Fitting a nanobody to a gammaproteobacterial toxin

How can a binder cover a surface where greasy and charged side chains lie side by side? Burying the first kind is usually favorable, while stripping water from the second carries a cost. A largely helical site on a toxin from Gammaproteobacteria poses this problem for a nanobody and its binding loops, CDR1, CDR2 and CDR3. Every structure and every change in binding described here is computed, not measured.

Target sequence: MATKGLVVSPAARDDLAKIYQYGLMEWGEFRSGQYLEKIKSQFWLLVDQINIGVACPDVLPDARKIVVGRHVIFYRQRDDVVQVIRVLHSRQDVHRNLG

Starting nanobody: QVQLQESGGGLVQAGGSLRLSCAASGRTFSIDDTGWFRQAPGKEREFVAAIARYGGVTKYVDSVKGRFTISRDNSKNTVYLEMNSLKPEDTAVYYCGAGNIFRVIFADPSDYDYWGQGTQVTVSS

Predicted structure:
Amino acid sequence: MATKGLVVSPAARDDLAKIYQYGLMEWGEFRSGQYLEKIKSQFWLLVDQINIGVACPDVLPDARKIVVGRHVIFYRQRDDVVQVIRVLHSRQDVHRNLG
Amino acid sequence: QVQLQESGGGLVQAGGSLRLSCAASGRTFSIDDTGWFRQAPGKEREFVAAIARYGGVTKYVDSVKGRFTISRDNSKNTVYLEMNSLKPEDTAVYYCGAGNIFRVIFADPSDYDYWGQGTQVTVSS
């Protein structure tokens, strides 16, 4: 089922900036930019196919998650929009960061 | 400062084609995603298409899928919107916008930091 929009939370936008900054230091501008575009491409896919991620009720009652690269996108549906909650590294403690 | 200039608008009969250009100039033309928006008289500005800076990722509003193609020529700092099979309801002022890849995620005009002046597209029946 396709949704009609995408909202990225302030915390998730901050997550993206940190991901880019880390990548800039490690891989340089071009590779870090491509990685960010990969994550954003996944956001666009979620708008069309919101249910492709795995439900994670232990984290949040109505949240789902999906892996992209070394990160996990946590998201949920609010009304007709996909709300991106956080984008966390796969090694991060989800409960501490979402808590 | 970054400046965006649209061109290529005009009057065309229904079923016809136009190619819009969004040329970027200025001292700092850095990491930017680019989008096309349009505004018909009495209506709000609506998203048409966007193209990512590096990966060629594109997104279109459903009403233009299959008819419009967004593309990018980084050697000319120009983004194009090829519009085919034009309909009277495509009549609008078309604006290009650009913004930082951290901010521009989708079809929200508030994510775009720079805007052109617009180019008129008029499709007659």
């Amino acid at each position: 089922m396709a949704t009609k929009g995408l909202v990225v939370s302030p915390a998730a936008r901050d997550d993206l900036a940190k991901i880019y900054q880390y990548g800039l230091m490690e891989w340089g501008e071009f590779r870090s930019g491509q990685y960010l575009e990969k994550i954003k491409s996944q956001f666009w896919l979620l708008v069309d196919q919101i249910n492709i991620g795995v439900a994670c009720p232990d984290v949040l009652p109505d949240a789902r998650k999906i892996v992209v690269g070394r990160h996990v996108i946590f998201y949920r549906q609010r009304d007709d929009v996909v709300q991106v909650i956080r984008v966390l590294h796969s090694r991060q403690d989800v409960h501490r960061n979402l808590g | 400062q970054v400046q965006l200039q649209e061109s290529g608008g005009g009057l065309v009969q229904a079923g016809g084609s136009l190619r819009l250009s969004c040329a970027a100039s200025g001292r700092t033309f850095s990491i930017d995603d680019t989008g096309w928006f349009r505004q018909a008289p009495g209506k709000e500005r609506e998203f048409v298409a966007a193209i990512a800076r590096y990966g060629g990722v594109t997104k279109y509003v459903d009403s233009v899928k299959g008819r419009f193609t967004i593309s990018r020529d980084n050697s000319k700092n120009t983004v194009y919107l090829e519009m085919n099979s034009l309909k009277p309801e495509d009549t609008a002022v078309y604006y290009c916008g650009a913004g930082n890849i951290f901010r521009v995620i989708f079809a929200d005009p508030s994510d775009y930091d720079y805007w052109g002046q617009g180019t008129q597209v008029t499709v007659s029946s």

Residues are numbered sequentially along each chain, not by an antibody scheme. Each trial edits the parent sequence, meaning the best nanobody so far, and is compared with it.

1. What happens when I31N in CDR1, G56S in CDR2 and R103L in CDR3 come together? Result: The combination is predicted to impair binding and is dropped. In the parent sequence, Ile31 rests against target Tyr20 and Glu29, Gly56 grazes target Glu37, and Arg103 has a backbone hydrogen bond with target Arg13. The variant cannot be placed reliably, so its contacts are unknown and no single edit takes the blame.

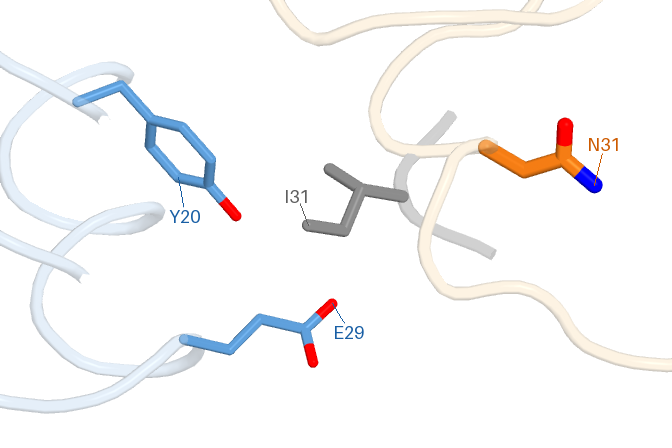
I31N beside target Tyr20 and Glu29, with the old side chain gray, the new one orange and target residues blue. Here and below, any dashes link polar atoms that lie close in one sampled model; some don't hold up in repeat predictions, and the text doesn't count them.

2. How do I31W in CDR1 and Y54K in CDR2 fare? Result: They are predicted to impair binding severely, and neither is kept. Binder Tyr54 lies across target Phe30, Gly33 and Glu37 and hydrogen-bonds to target Glu29. Lysine lacks that flat ring, and tryptophan may crowd the space Ile31 fills, but without a dependable model of the variant these are inferences.

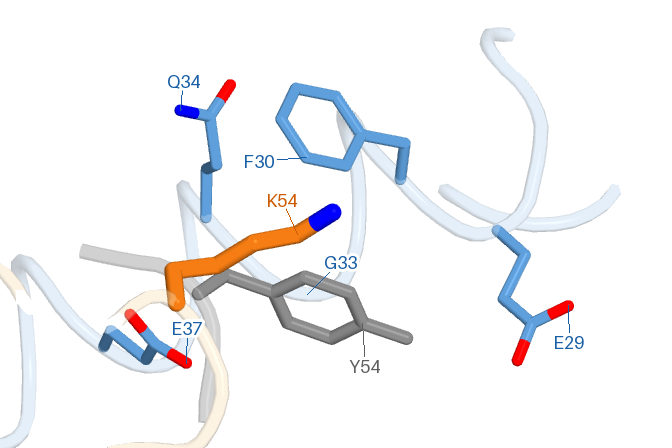
Y54K laid onto the parent pose, with target Glu29, Phe30, Gly33 and Glu37.

3. What do F102Y and F106H do in CDR3? Result: This pair is predicted to impair binding greatly, so the parent sequence stands. Binder Phe102 sits against target Ala17 and Tyr20, and binder Phe106 against target Leu6. Both edits put more polar rings beside largely nonpolar partners, a plausible cost, although the variant's position is uncertain.

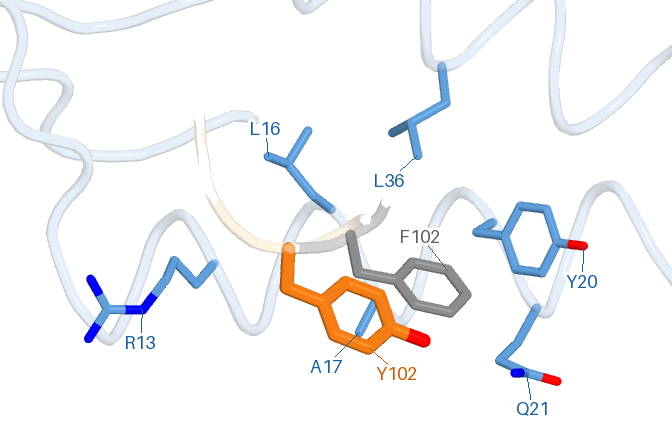
F102Y among target Arg13, Leu16, Ala17, Tyr20 and Leu36.

4. What is the effect of A107S in CDR3? Result: Predicted binding is essentially unchanged, and alanine stays. Neither side chain keeps a steady contact with the toxin, which probably explains why the added hydroxyl matters so little.

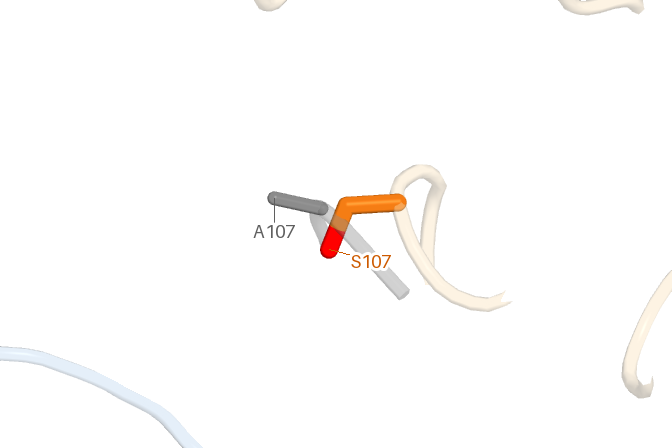
A107S, with no target residue near enough to draw.

5. What follows from F106W in CDR3? Result: The edit is predicted to improve binding and joins the parent sequence. Phenylalanine touches target Leu6, whereas tryptophan lies against target Glu37, Lys40, Ser41 and Trp44. Binder Ile105 also gains packing with target Trp44, while binder Val57 loses target Ser41. The larger ring seems to help by covering more of the helix.

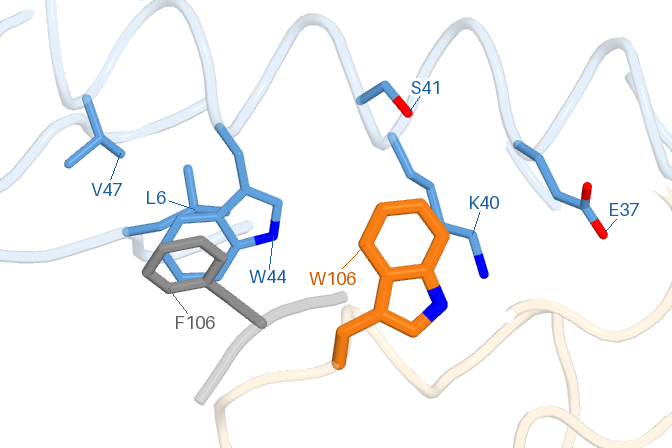
F106W with target Leu6, Glu37, Lys40, Ser41 and Trp44.

6. How does G55S in CDR2 combine with R103Y and I105N in CDR3? Result: Together they are predicted to improve binding, and all are carried forward. Ser55 keeps glycine's backbone hydrogen bond with target Glu37 and adds a side-chain one. Position 103 trades its backbone bond with target Arg13 for one with target Lys40. Asn105 still leans on target Trp44 but gives up isoleucine's backbone bond to it, along with packing against target Val8, Lys40 and Phe43. The nanobody also shifts: its Asp32 replaces its Asp33 in a salt bridge with target Lys40, and its Ala52 eases off target Glu37. The new hydrogen bond, or less positive charge near target Arg13, may help, but no edit can be credited alone.

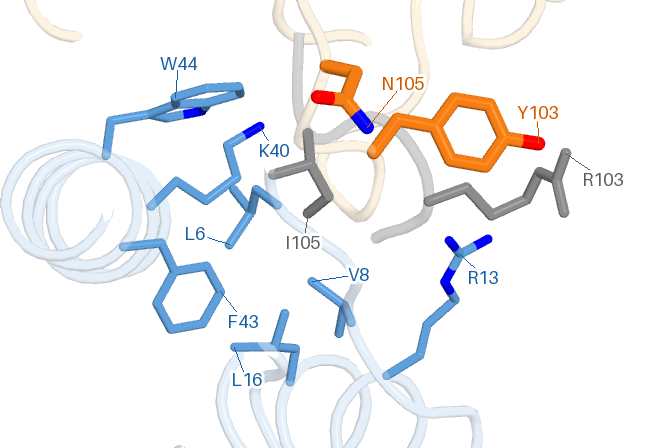
I105N and R103Y with target Val8, Arg13, Lys40, Phe43 and Trp44.

7. What about S30A in CDR1 with A52K in CDR2? Result: These edits are predicted to impair binding sharply and are set aside. Binder Ser30 only brushes target Tyr20, as binder Ala52 does target Glu37. A lysine might seem a natural partner for that glutamate, yet no reliable arrangement emerges. It may lack room, though such faint contacts do not settle the cause.

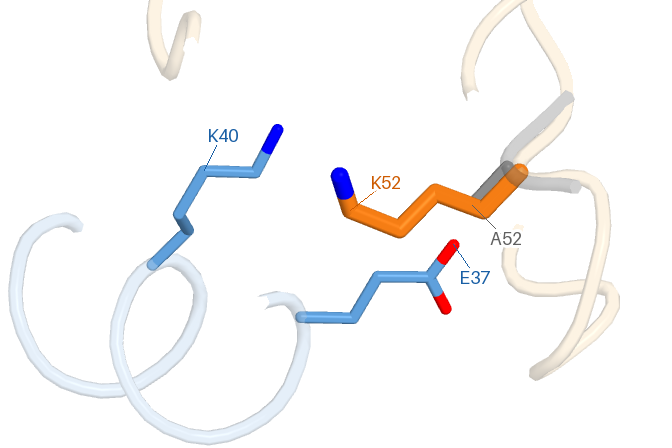
A52K laid onto the parent pose, near target Glu37 and Lys40.

8. What does D33Y in CDR1 do? Result: It is predicted to impair binding heavily, leaving the parent sequence as it is. Binder Asp33 now has only marginal contact with target Lys40, and the variant has no trustworthy placement. Losing a negative charge near that lysine could matter, but the direct contact is too slight to explain so large an effect.

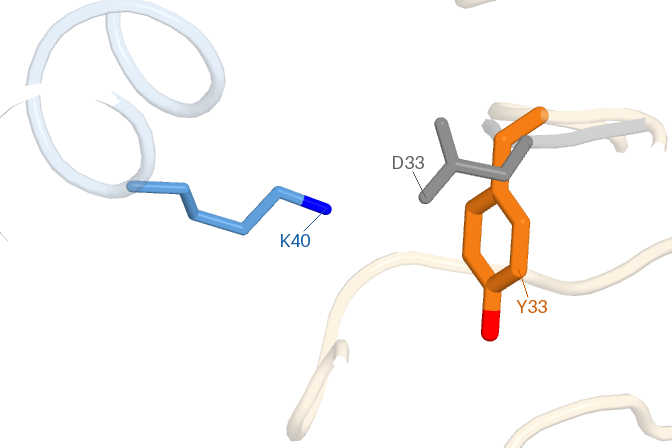
D33Y laid onto the parent pose, beside target Lys40.

9. How does the charge reversal D108R in CDR3 play out? Result: The swap is predicted to impair binding greatly and is discarded. Aspartate here has no lasting target contact, while arginine just reaches target Lys4. Repulsion between positive charges is one possible reason, and a disturbed loop is another.

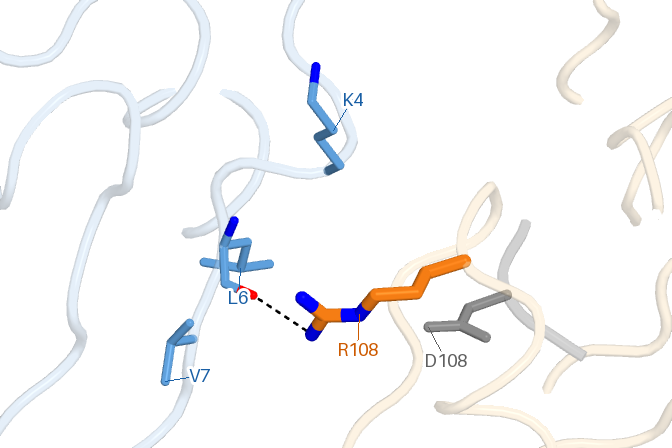
D108R with target Lys4, Leu6 and Val7.

10. What comes of Y54E in CDR2 plus I101Y in CDR3? Result: The pair is predicted to impair binding severely and is not retained. Binder Tyr54 spreads over the stretch from target Glu29 to Glu37, while binder Ile101 nestles against target Tyr20 and Leu36. Glutamate would bring negative charge between acidic residues, and tyrosine may be too bulky at 101. Both ideas are tentative, since the variant cannot be positioned with confidence.

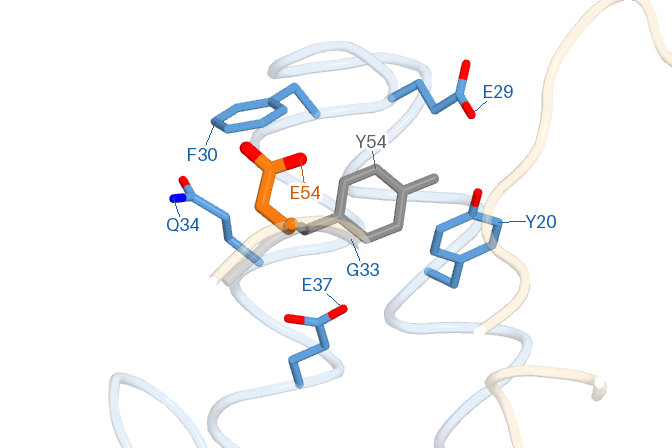
Y54E laid onto the parent pose, with target Glu29, Phe30, Gly33 and Glu37.

11. What if D33Y's position takes D33I instead, alongside N105I and W106F in CDR3? Result: This set is predicted to impair binding by a wide margin, and none of it is kept. Binder Asn105 and Trp106, both resting on target Trp44, revert to their starting identities, while CDR1 loses an acid near target Lys40. The new contacts are unresolved. Because replacing Asp33 is already costly in trial 8, the reversions cannot be singled out.

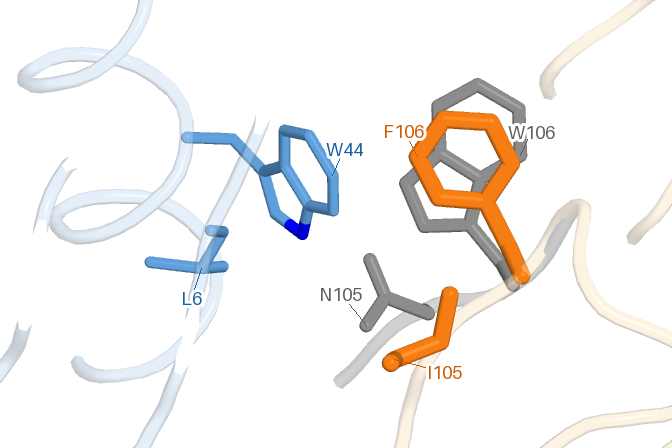
W106F and N105I laid onto the parent pose, with target Leu6 and Trp44.

12. How does CDR3 respond to I101L and Y103E? Result: The edits are predicted to impair binding greatly, so the parent sequence holds. Binder Ile101 and Tyr103 both form backbone hydrogen bonds with target Lys40, and Ile101 also meets target Tyr20 and Leu36. In the variant the nanobody moves, and neither new residue stays in contact. A seemingly mild swap and an acid placed near a lysine thus need not preserve a loop's fit.

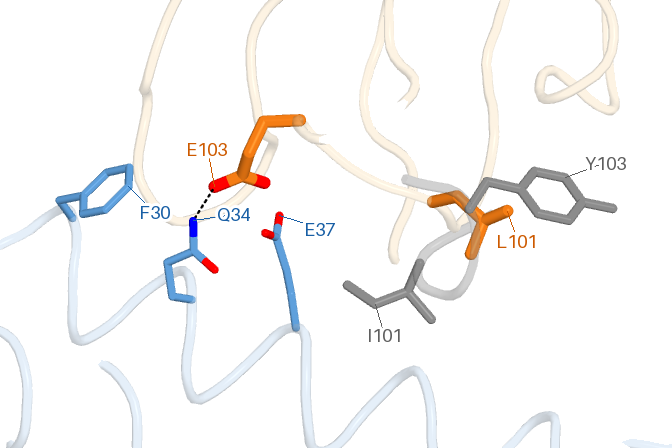
I101L and Y103E, with the old binder laid onto the new pose beside target Phe30, Gln34 and Glu37.

13. What does Y54L in CDR2 do by itself? Result: Leucine is predicted to impair binding drastically, and tyrosine remains. The variant yields no dependable complex. Leucine is hydrophobic, but it cannot hydrogen-bond to target Glu29 through its side chain or lay a flat face over target Gly33. This isolated edit suggests that greasiness alone is not enough here.

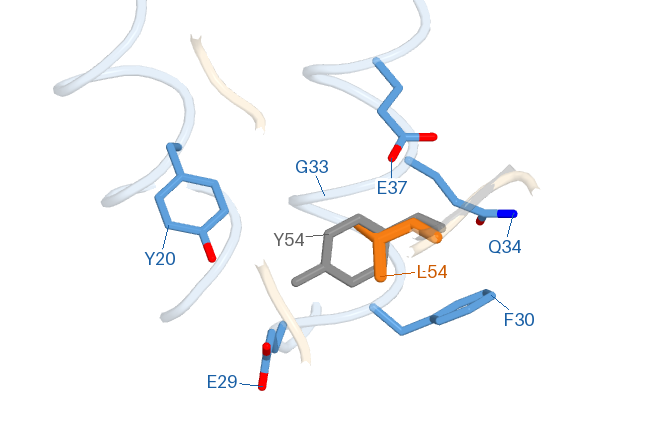
Y54L laid onto the parent pose, with target Glu29, Gly33, Gln34 and Glu37.

14. What happens with the aromatic swaps Y54F in CDR2 and W106H in CDR3? Result: They are predicted to impair binding strongly and are left behind. Phe54 keeps much of tyrosine's packing, exchanging target Phe30 for Tyr20, but loses the hydrogen bond to target Glu29. His106 gives up target Trp44 and merely skims target Lys40, whose salt bridge passes from binder Asp32 back to Asp33. The missing hydroxyl, the smaller ring at 106 or both could be responsible.

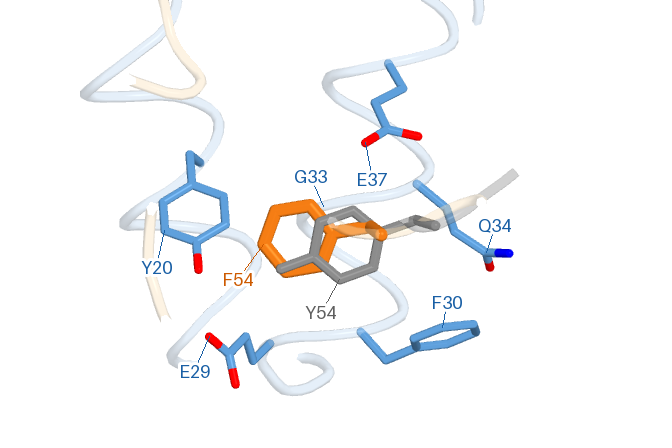
Y54F with target Tyr20, Glu29, Gly33, Gln34 and Glu37.

15. Where do S30V in CDR1 and Y103G in CDR3 lead? Result: The two are predicted to impair binding greatly, and the parent sequence is unchanged. Val30 loses serine's light touch on target Tyr20, while Gly103 preserves the backbone bond with target Lys40. Elsewhere, a salt bridge between binder Arg53 and target Glu29 disappears. That loss and a loop loosened by glycine may both contribute.

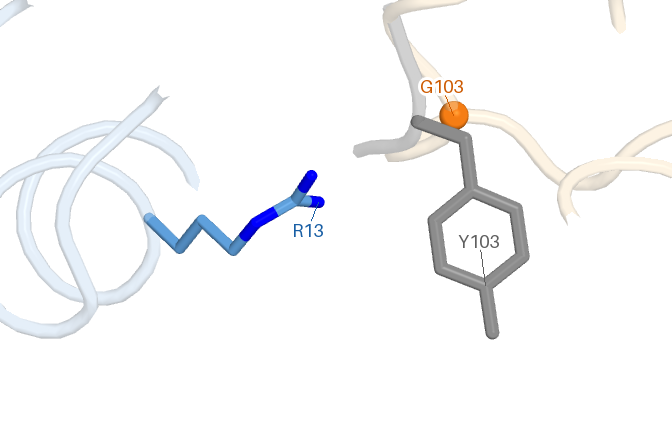
Y103G beside target Arg13.

16. How do R53S in CDR2 and F102Y in CDR3 perform? Result: This combination is predicted to impair binding severely and is dropped. Serine cannot reproduce arginine's salt bridge with target Glu29, and tyrosine adds a hydroxyl where binder Phe102 meets target Leu16, Ala17 and Tyr20. Where the variant sits is unclear. F102Y also features in trial 3, but in neither case alone, so its role remains a suspicion.

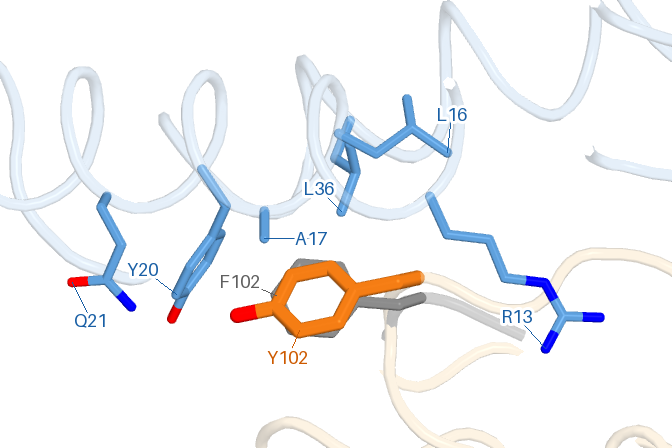
F102Y with target Leu16, Ala17, Tyr20, Gln21 and Leu36.

17. What happens when D33Y in CDR1 is paired with G99E in CDR3? Result: The pair is predicted to improve binding, and both edits are kept. Gly99 has no steady target contact, but Glu99 forms a salt bridge with target Lys40, while Tyr33 loses aspartate's faint contact there. Binder Phe29 and Phe102 gain packing with target Glu29 and Arg13 respectively, and binder Ser30 gains a backbone hydrogen bond with target Tyr20. D33Y alone fares badly on the same parent sequence, so G99E makes the difference, perhaps by supplying a better-placed acid. Whether Tyr33 adds anything is untested.

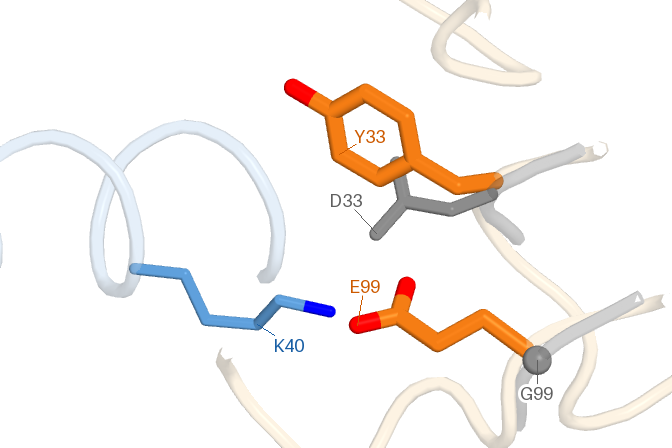
G99E and D33Y with target Lys40.

The best design comes from trial 17 and carries D33Y, G55S, G99E, R103Y, I105N and F106W. Together these are predicted to improve binding greatly over the start, and the interface is modelled with confidence.

Final nanobody: QVQLQESGGGLVQAGGSLRLSCAASGRTFSIDYTGWFRQAPGKEREFVAAIARYSGVTKYVDSVKGRFTISRDNSKNTVYLEMNSLKPEDTAVYYCGAENIFYVNWADPSDYDYWGQGTQVTVSS

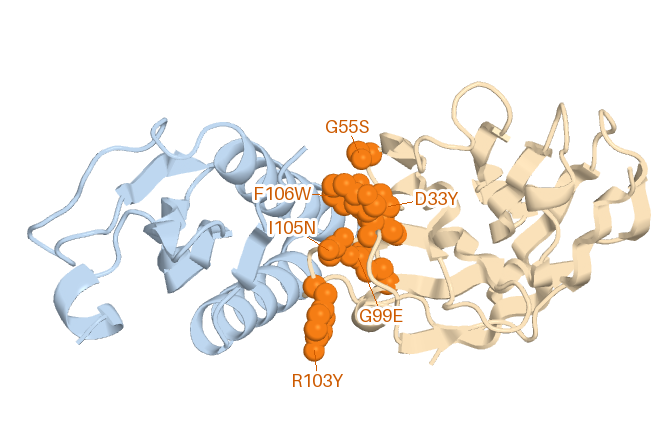
The whole final complex, with the target pale blue, the binder pale orange and side chains that differ from the start as orange spheres.

What, then, does this toxin want from a binder? The predictions favor polar partners for its charges. Binder Asp32 and Glu99 pair with target Lys40, although Asp32 also lies close to the like-charged target Glu37. Binder Arg53 pairs with target Glu29, and the small hydroxyl side chain of binder Ser55 bonds to target Glu37. At binder position 54 they favor tyrosine, with a ring to cover the helix and a hydroxyl for target Glu29.

In CDR3 they favor nonpolar side chains of the appropriate shape: Ile101 against target Tyr20 and Leu36, Phe102 in the patch around target Leu16 and Ala17, and Val104 against target Leu6, Val8 and Phe43. Binder Asn105 and the large ring of Trp106 cover target Trp44, while backbone hydrogen bonds tie the loop to target Arg13, Lys40 and Trp44.

The clearest things to avoid in the binder, by these predictions, are leucine at 54, arginine at 108 and tyrosine at 33 without the acid at 99. Combined edits counsel more tentatively against other replacements for Tyr54, changes to Ile101, a hydroxyl on Phe102, glycine or glutamate at 103, histidine at 106, lysine at 52 and the loss of Arg53.